We started with a nanobody modelled against a bacterial SnoaL-like domain-containing protein.

Here is the target: MHQHSTAALDTALAYHRAWTGRDFDTAMRHVAGGIVCHAPAGRIDGADAFRAFMEPFSRILVGSAVLSAFGDATTALLMYDTETVPVPHAPAAEHLTVHDGRITQLRIIFDRTPFEQARTARDEGKL

And here is the starting design: QVQLVETGGGLVQPGGSLRLSCTASGFTYRILASYWVRQAPGKGLEWLSEILEKSGKTSYADSVKGRFTISRDNAKNTLYLQMNSLQPDDTAVYFCAKLVLLNETTQRTRSYWGQGTQVTVSS

This is the structural model for those sequences.
Amino acid sequence: MHQHSTAALDTALAYHRAWTGRDFDTAMRHVAGGIVCHAPAGRIDGADAFRAFMEPFSRILVGSAVLSAFGDATTALLMYDTETVPVPHAPAAEHLTVHDGRITQLRIIFDRTPFEQARTARDEGKL
Amino acid sequence: QVQLVETGGGLVQPGGSLRLSCTASGFTYRILASYWVRQAPGKGLEWLSEILEKSGKTSYADSVKGRFTISRDNAKNTLYLQMNSLQPDDTAVYFCAKLVLLNETTQRTRSYWGQGTQVTVSS
Repeated sequence: MHQHSTAALDTALAYHRAWTGRDFDTAMRHVAGGIVCHAPAGRIDGADAFRAFMEPFSRILVGSAVLSAFGDATTALLMYDTETVPVPHAPAAEHLTVHDGRITQLRIIFDRTPFEQARTARDEGKL
Repeated sequence: QVQLVETGGGLVQPGGSLRLSCTASGFTYRILASYWVRQAPGKGLEWLSEILEKSGKTSYADSVKGRFTISRDNAKNTLYLQMNSLQPDDTAVYFCAKLVLLNETTQRTRSYWGQGTQVTVSS
């Protein structure tokens, strides 16, 4: 009968399409209110804090492409390239846990060092 | 091919207004969003405002909210930035950009940029 579901992959790809297309209202419809996000700088709890983290990043995103995407009924893995205003080549990976069509956990892996270096240079330039 | 051309920059006194225009041509891919960024002397790029292609929803950076208005005229393929109450720290090169979808399968997106137009706010 039914073998496997890609429901988490479908949710993750819909979320990814929305936020990389700057439609963050649509992106948040795929996010659970109690989401836990693990980013390189630390843990982020709840949809409001998650949006405050991700939406500003989407505004500096000037290009992206999914390299690979896999998933089943509850888990998705995405690897993608980003091109951003301060960092022209910033690859990232995400592990997403999905329940009832909403992302409940998200682990983001990316190198934050170039972003911190760019932020420091901008802050010093504001003097 | 694909071109974005900004016009409307120049020298203006503090408190003054300018309207920037960005005329697009040669786009064959689906546009997802149009936006403005600026770069002040010696500083990094700052996102200012965007308008989503499908919904028309607009968003603004806190630094310009209430003073700047993004709009468009689809018949002229032109994006606008109305800038009011300009201050010396608004001095920058202003760029328009459009985010397009190049490939739905890979969700590949890319921004196209204009060459920028200089805005100088000085007495």

All the structures and outcomes that follow were computed, and none was measured. Residues are numbered sequentially along each chain, without an antibody numbering scheme.

The nanobody's CDR3 lay along a target strand, with Thr106, Thr109 and Ser111 pairing backbone to backbone with the target's Val66, Ser64 and Val62. Nearby, the binder's Ala33, Tyr35, Glu50, Leu52 and Leu99 gathered around Arg22 on a target loop. Each design was built on the best one so far, which I'll call the template, and compared with it.

## Positions 52 and 109

The first design combined Leu52 to Ile with Thr109 to Val, and predicted affinity rose. In CDR2, Ile52 still touched the target's Arg22 but no longer Asp23, which gained a salt bridge with the binder's Lys54. In CDR3, valine kept the backbone pairing and traded threonine's side-chain hydrogen bonds for packing against the target's Gly63 and Ser64. This design alone could not divide the credit, and both mutations entered the template.

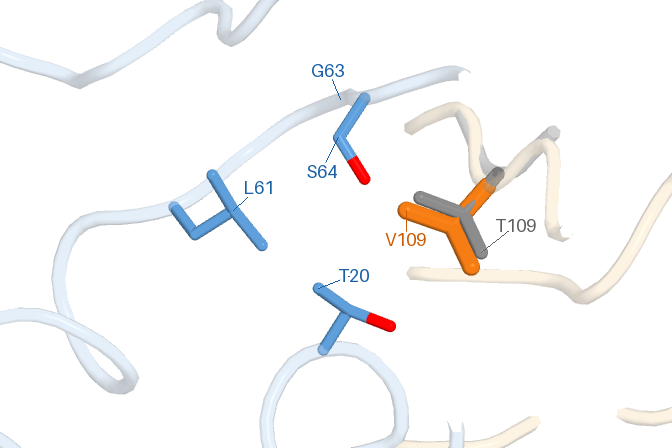
Thr109 to Val, with the old side chain in gray, the new one in orange, and the target's Thr20, Leu61, Gly63 and Ser64 in blue. In every panel, a dashed line is a polar contact in that particular model; the text counts only contacts that most of the models share.

## Position 109

Changing Val109 back to Thr was predicted to weaken binding. The hydroxyl again bonded to the target's Ser64, but the packing against that strand disappeared. Since the two side chains have nearly the same shape, I infer that this spot preferred a nonpolar group, perhaps because a hydroxyl pays to shed its water. Valine stayed.

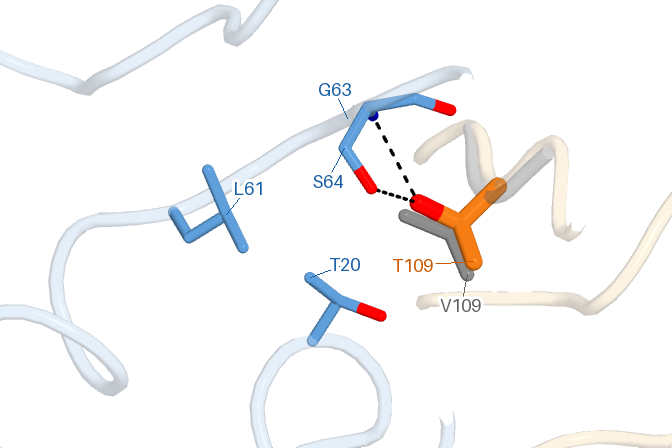
Val109 to Thr beside the target's Gly63 and Ser64.

## Position 111

With Ser111 to Trp, predicted affinity fell sharply. Serine had rested against the target's Val62, hydrogen bonding through both backbone and side chain. With tryptophan, the nanobody could not be placed reliably, plausibly because the large ring had no room beside the paired strands.

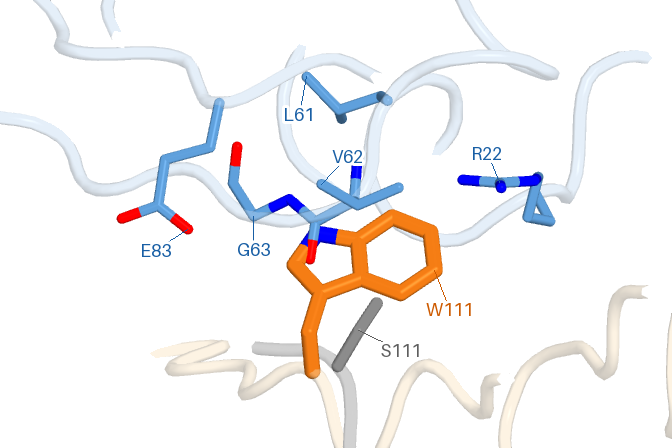
Ser111 to Trp, overlaid on the template's pose, near the target's Arg22, Val62 and Glu83.

## Another ring at 111

Ser111 to Phe was also expected to reduce affinity greatly. Where serine had fitted against the target's Val62, this ring left no trustworthy binding geometry to inspect. Crowding again seemed likely, and the template kept serine.

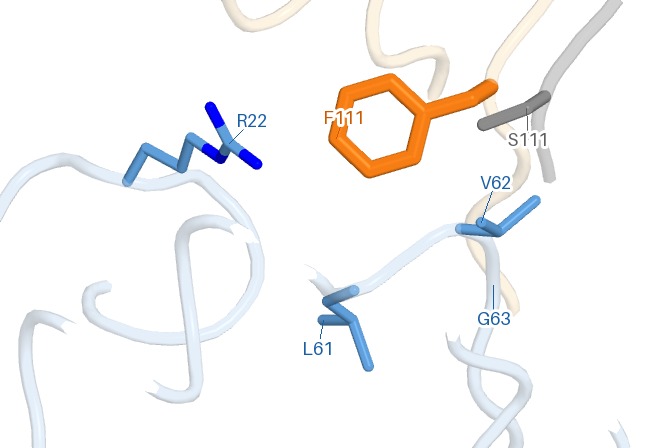
Ser111 to Phe with the target's Arg22, Leu61, Val62 and Gly63.

## Positions 50 and 106

Together, Glu50 to Tyr and Thr106 to Val lowered predicted affinity. Glutamate in CDR2 had formed salt bridges with the target's Arg22 and Arg59, whereas tyrosine only leaned against Arg22. Val106 preserved the backbone bond to the target's Val66. That points toward position 50, although the mutations were not separated. Neither was kept.

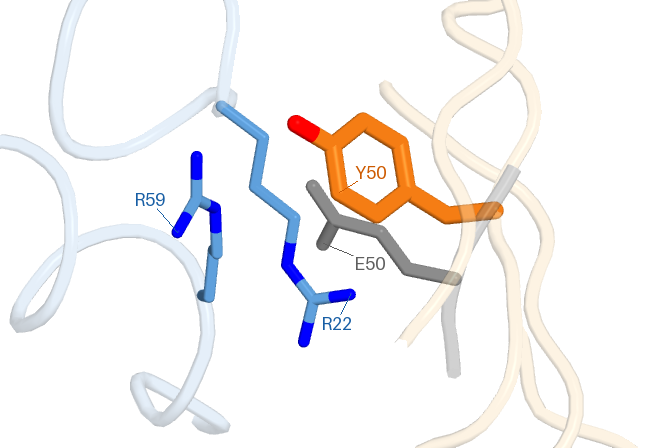
Glu50 to Tyr near the target's Arg22 and Arg59.

## Positions 109 and 110

Val109 to Ala, paired with Arg110 to His, was predicted to weaken binding. Alanine held the backbone bond to the target's Ser64 but lost valine's packing, and farther along CDR3, Thr106 lost its pairing with the target's Val66. Position 110 only grazed the target with either side chain. I suspect alanine was too small, though histidine may have contributed.

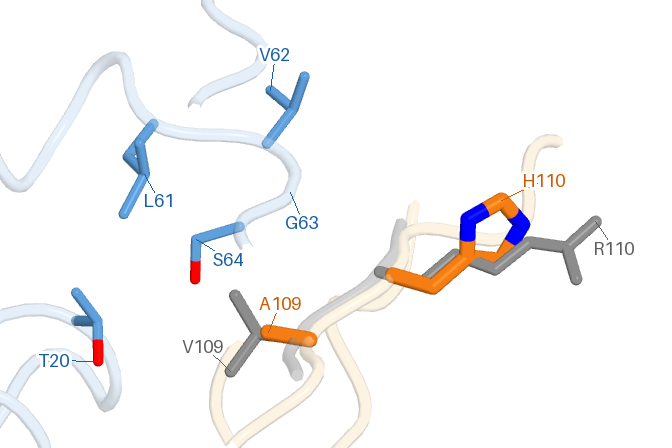
Val109 to Ala and Arg110 to His beside the target's Val62, Gly63 and Ser64.

## Position 108

Predicted affinity fell with Arg108 to Leu. Arginine had lain against the target's Ala65, which leucine hardly reached. Its CDR3 neighbours suffered too: Gln107 lost its hydrogen bonds to a target helix, and Val109 its contact with the target's Gly63. The mutation may have unsettled this stretch of the loop, and it was dropped.

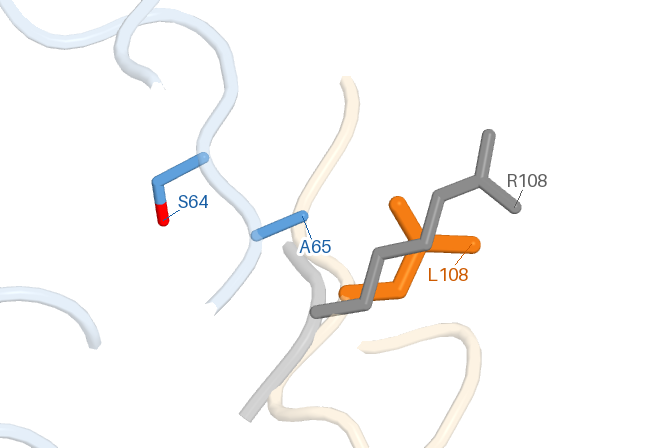
Arg108 to Leu beside the target's Ser64 and Ala65.

## An amide at 109

Val109 to Gln was expected to reduce affinity. Glutamine reached the target's Thr20, touching it and forming a hydrogen bond, but gave up the packing against Gly63 and Ser64. The binder's Gln107 also lost its bonds to the helix. As with threonine, a polar contact apparently could not replace valine's fit against the strand.

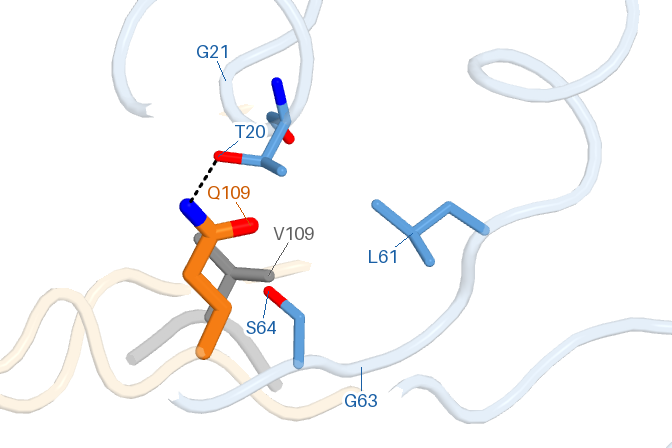
Val109 to Gln among the target's Thr20, Gly63 and Ser64.

## Positions 32 and 57

Combining Leu32 to Val with Lys57 to Pro brought a large fall in predicted affinity. In CDR1, Val32 still touched the target's Gly21. In CDR2, lysine had formed a salt bridge with the target's Glu55, despite lying near Arg51 and Arg59, while proline made no lasting contact. The bridge from the binder's Lys54 to the target's Asp23 also vanished. Proline restricts the backbone and may have distorted CDR2, but its effect was not isolated.

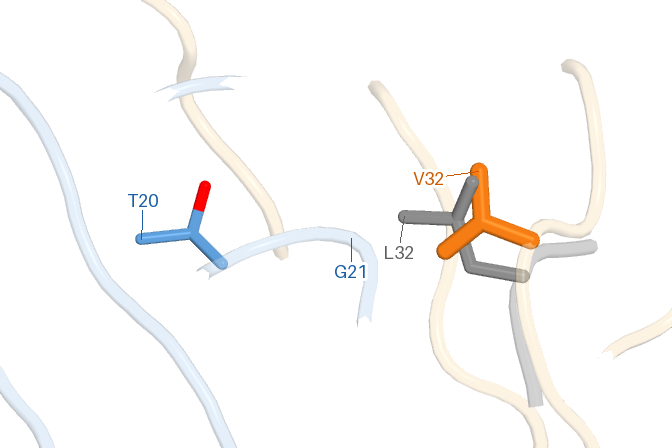
Leu32 to Val near the target's Thr20 and Gly21.

## Position 107

Gln107 to Leu was predicted to strengthen binding. Glutamine had hydrogen bonded to the backbone of the target's Leu13 and Arg17. Leucine gave up those bonds and a contact with the target's His16, but still nestled against Arg17 and Val66. Valine and the carbon stem of arginine offer a greasy surface, which probably suited leucine better. Elsewhere, the binder's Tyr35 gained a hydrogen bond to the target's Arg22. Leu107 joined the template.

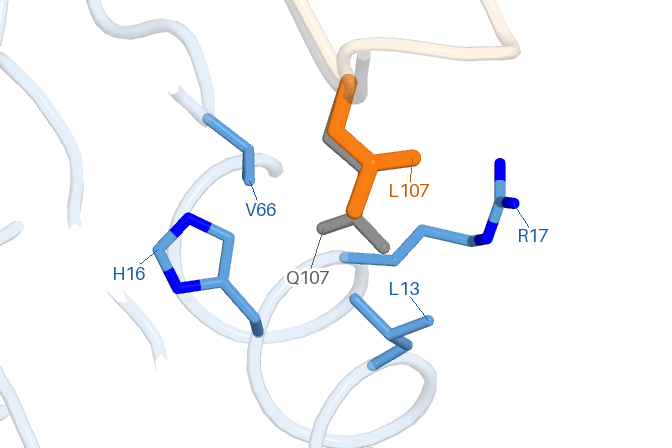
Gln107 to Leu among the target's Leu13, His16, Arg17 and Val66.

## Lysine at 108

Arg108 to Lys left predicted affinity about the same. Lysine, also long and positively charged, rested against the target's Ala65 as arginine had, so arginine's particular head group seemed unnecessary. The template kept Arg108.

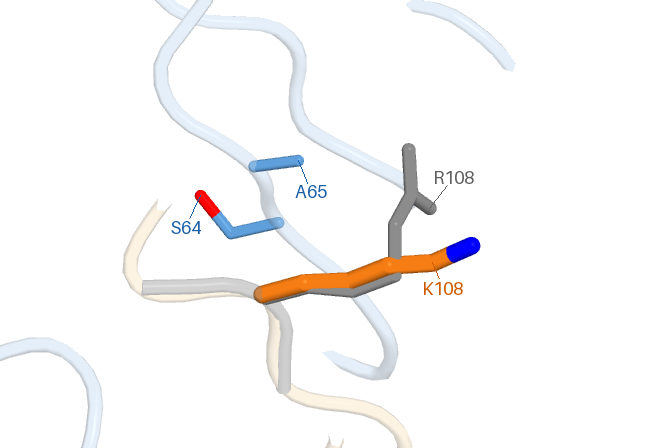
Arg108 to Lys next to the target's Ser64 and Ala65.

## An amide at 50

Glu50 to Gln was expected to enhance affinity. Glutamate had a salt bridge with the target's Arg22, but it also sat near the target's negatively charged Glu55. Glutamine packed against Arg22 and hydrogen bonded to both its side chain and its backbone. The likely advantage was relief from repulsion while keeping a polar hold on Arg22, something tyrosine had not offered. Gln50 was carried forward.

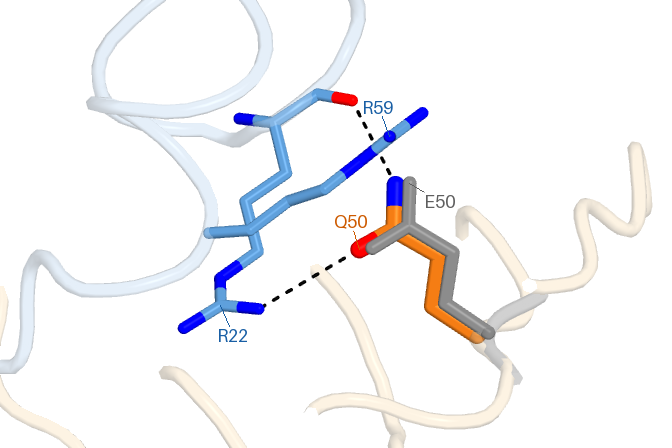
Glu50 to Gln with the target's Arg22 and Arg59.

## Position 106

Predicted affinity held steady with Thr106 to Asp. Aspartate made the same backbone bond to the target's Val66 that threonine and valine had made, suggesting that the side chain mattered little here. Threonine remained.

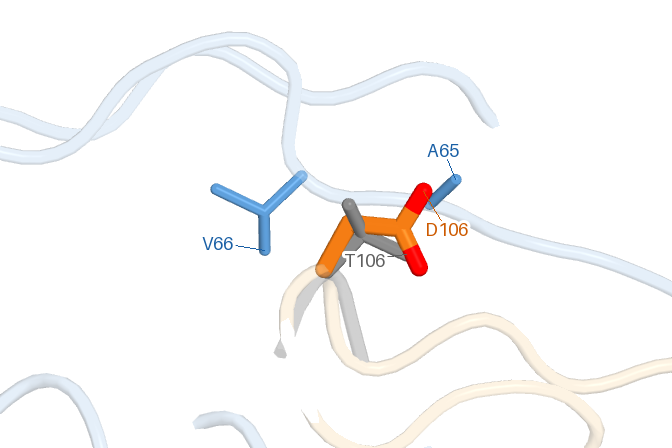
Thr106 to Asp beside the target's Ala65 and Val66.

## Leucine at 111

Ser111 to Leu was predicted to weaken binding severely. Serine had paired with the target's Val62, but with leucine no dependable arrangement of the complex emerged. The difficulty thus extended beyond aromatic rings, consistent with a shortage of space.

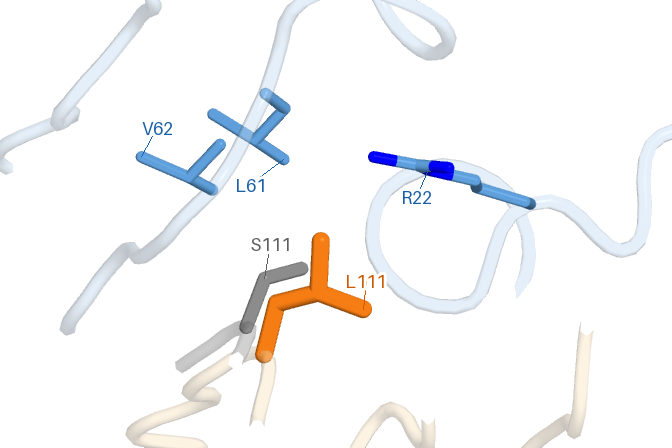
Ser111 to Leu near the target's Arg22, Leu61 and Val62.

## Asparagine at 111

Ser111 to Asn lowered predicted affinity as well, though less drastically. Both the backbone bond and the packing with the target's Val62 survived, so the contacts did not explain the loss. A tight site might accommodate a modest polar side chain at some cost. Serine stayed.

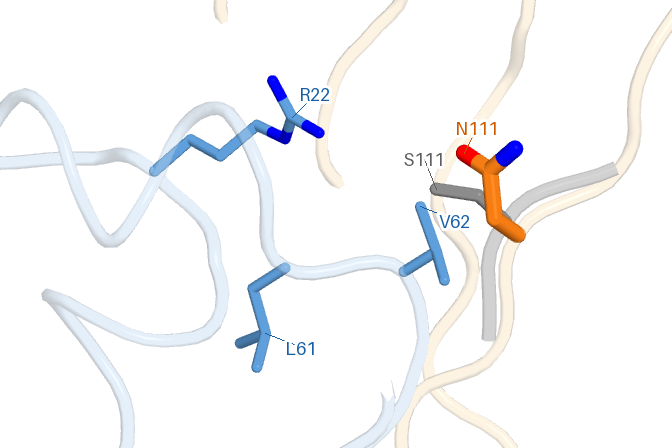
Ser111 to Asn with the target's Arg22, Leu61 and Val62.

## Position 59

Ser59 to Ala made no clear difference to predicted affinity. With or without its hydroxyl, this CDR2 residue merely brushed the target's Arg59, so there was probably little to lose. The template was unchanged.

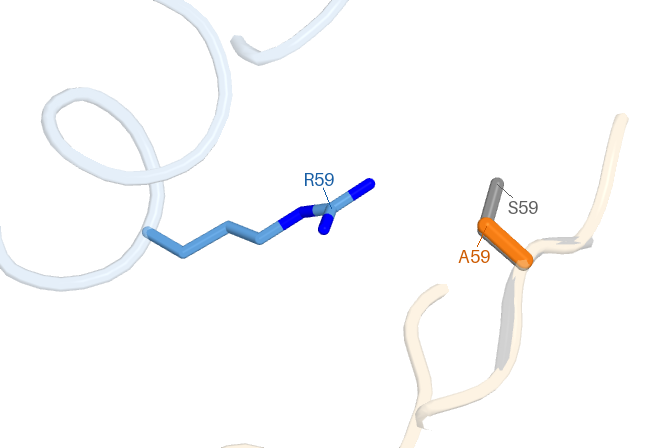
The binder's Ser59 to Ala beside the target's Arg59.

## Position 52

Ile52 to Tyr was expected to reduce affinity. In this template, isoleucine touched both Arg22 and Asp23 of the target, while tyrosine touched only Asp23. The ring may have fitted less well against Arg22 than leucine or isoleucine, both of which reached it.

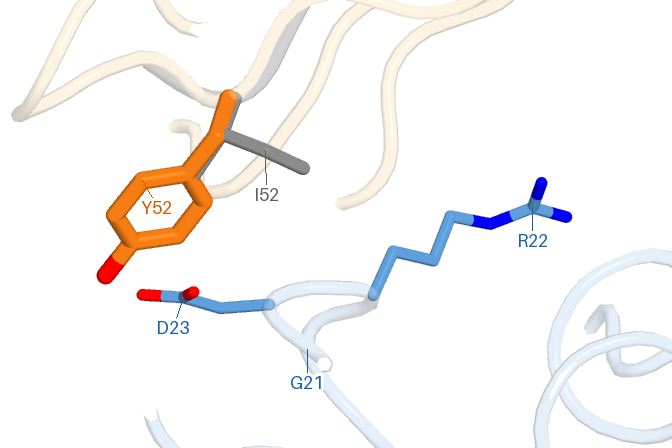
Ile52 to Tyr near the target's Gly21, Arg22 and Asp23.

## Threonine at 108

With Arg108 to Thr, predicted affinity was essentially unchanged, and arginine stayed. Threonine maintained the contact with the target's Ala65, so neither length nor positive charge seemed essential. The tolerated residues all kept that contact, which leucine, on an earlier template, had largely lost.

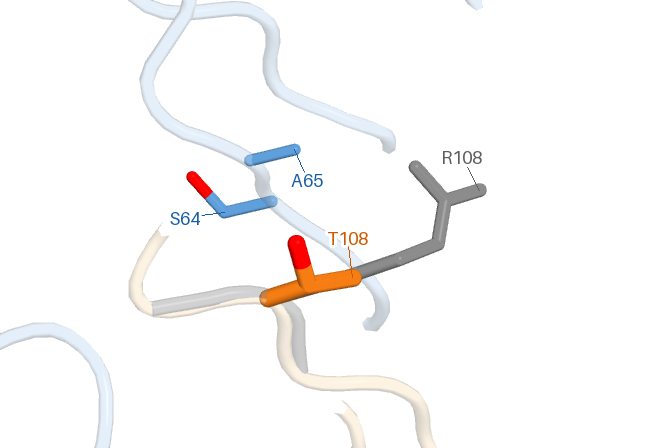
Arg108 to Thr beside the target's Ser64 and Ala65.

## What the predictions favored

The best design overall carried Glu50 to Gln, Leu52 to Ile, Gln107 to Leu and Thr109 to Val. Its predicted affinity was far above that of the start, and its interface was modelled with confidence.

Here is its sequence: QVQLVETGGGLVQPGGSLRLSCTASGFTYRILASYWVRQAPGKGLEWLSQIIEKSGKTSYADSVKGRFTISRDNAKNTLYLQMNSLQPDDTAVYFCAKLVLLNETTLRVRSYWGQGTQVTVSS

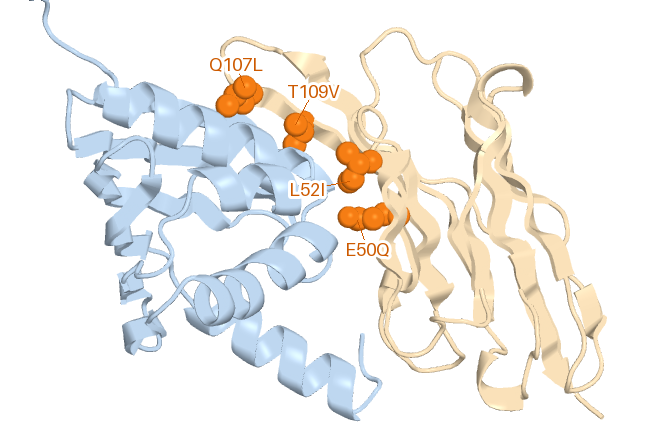
The whole final complex, with the target in pale blue, the binder in pale orange, and side chains that differ from the start as orange spheres.

So what did this target want from a binder? Along the target strand from Val62 to Val66, the predictions favored a CDR3 paired through its backbone, with nonpolar leucine at 107, compact valine at 109 and small serine at 111. Binder position 106 was permissive, and 108 accepted arginine, lysine or threonine. Around the target's Arg22, they favored a neutral hydrogen-bonding glutamine at binder position 50 and an aliphatic side chain at 52, alongside the binder's Ala33, Tyr35 and Leu99.

Above all, the predictions argued against bulk at binder position 111. They also disfavored polar side chains at 109, leucine at 108 and tyrosine at 52. Tyrosine at 50, proline at 57 and alanine at 109 deserved caution too, though each was seen only alongside another mutation.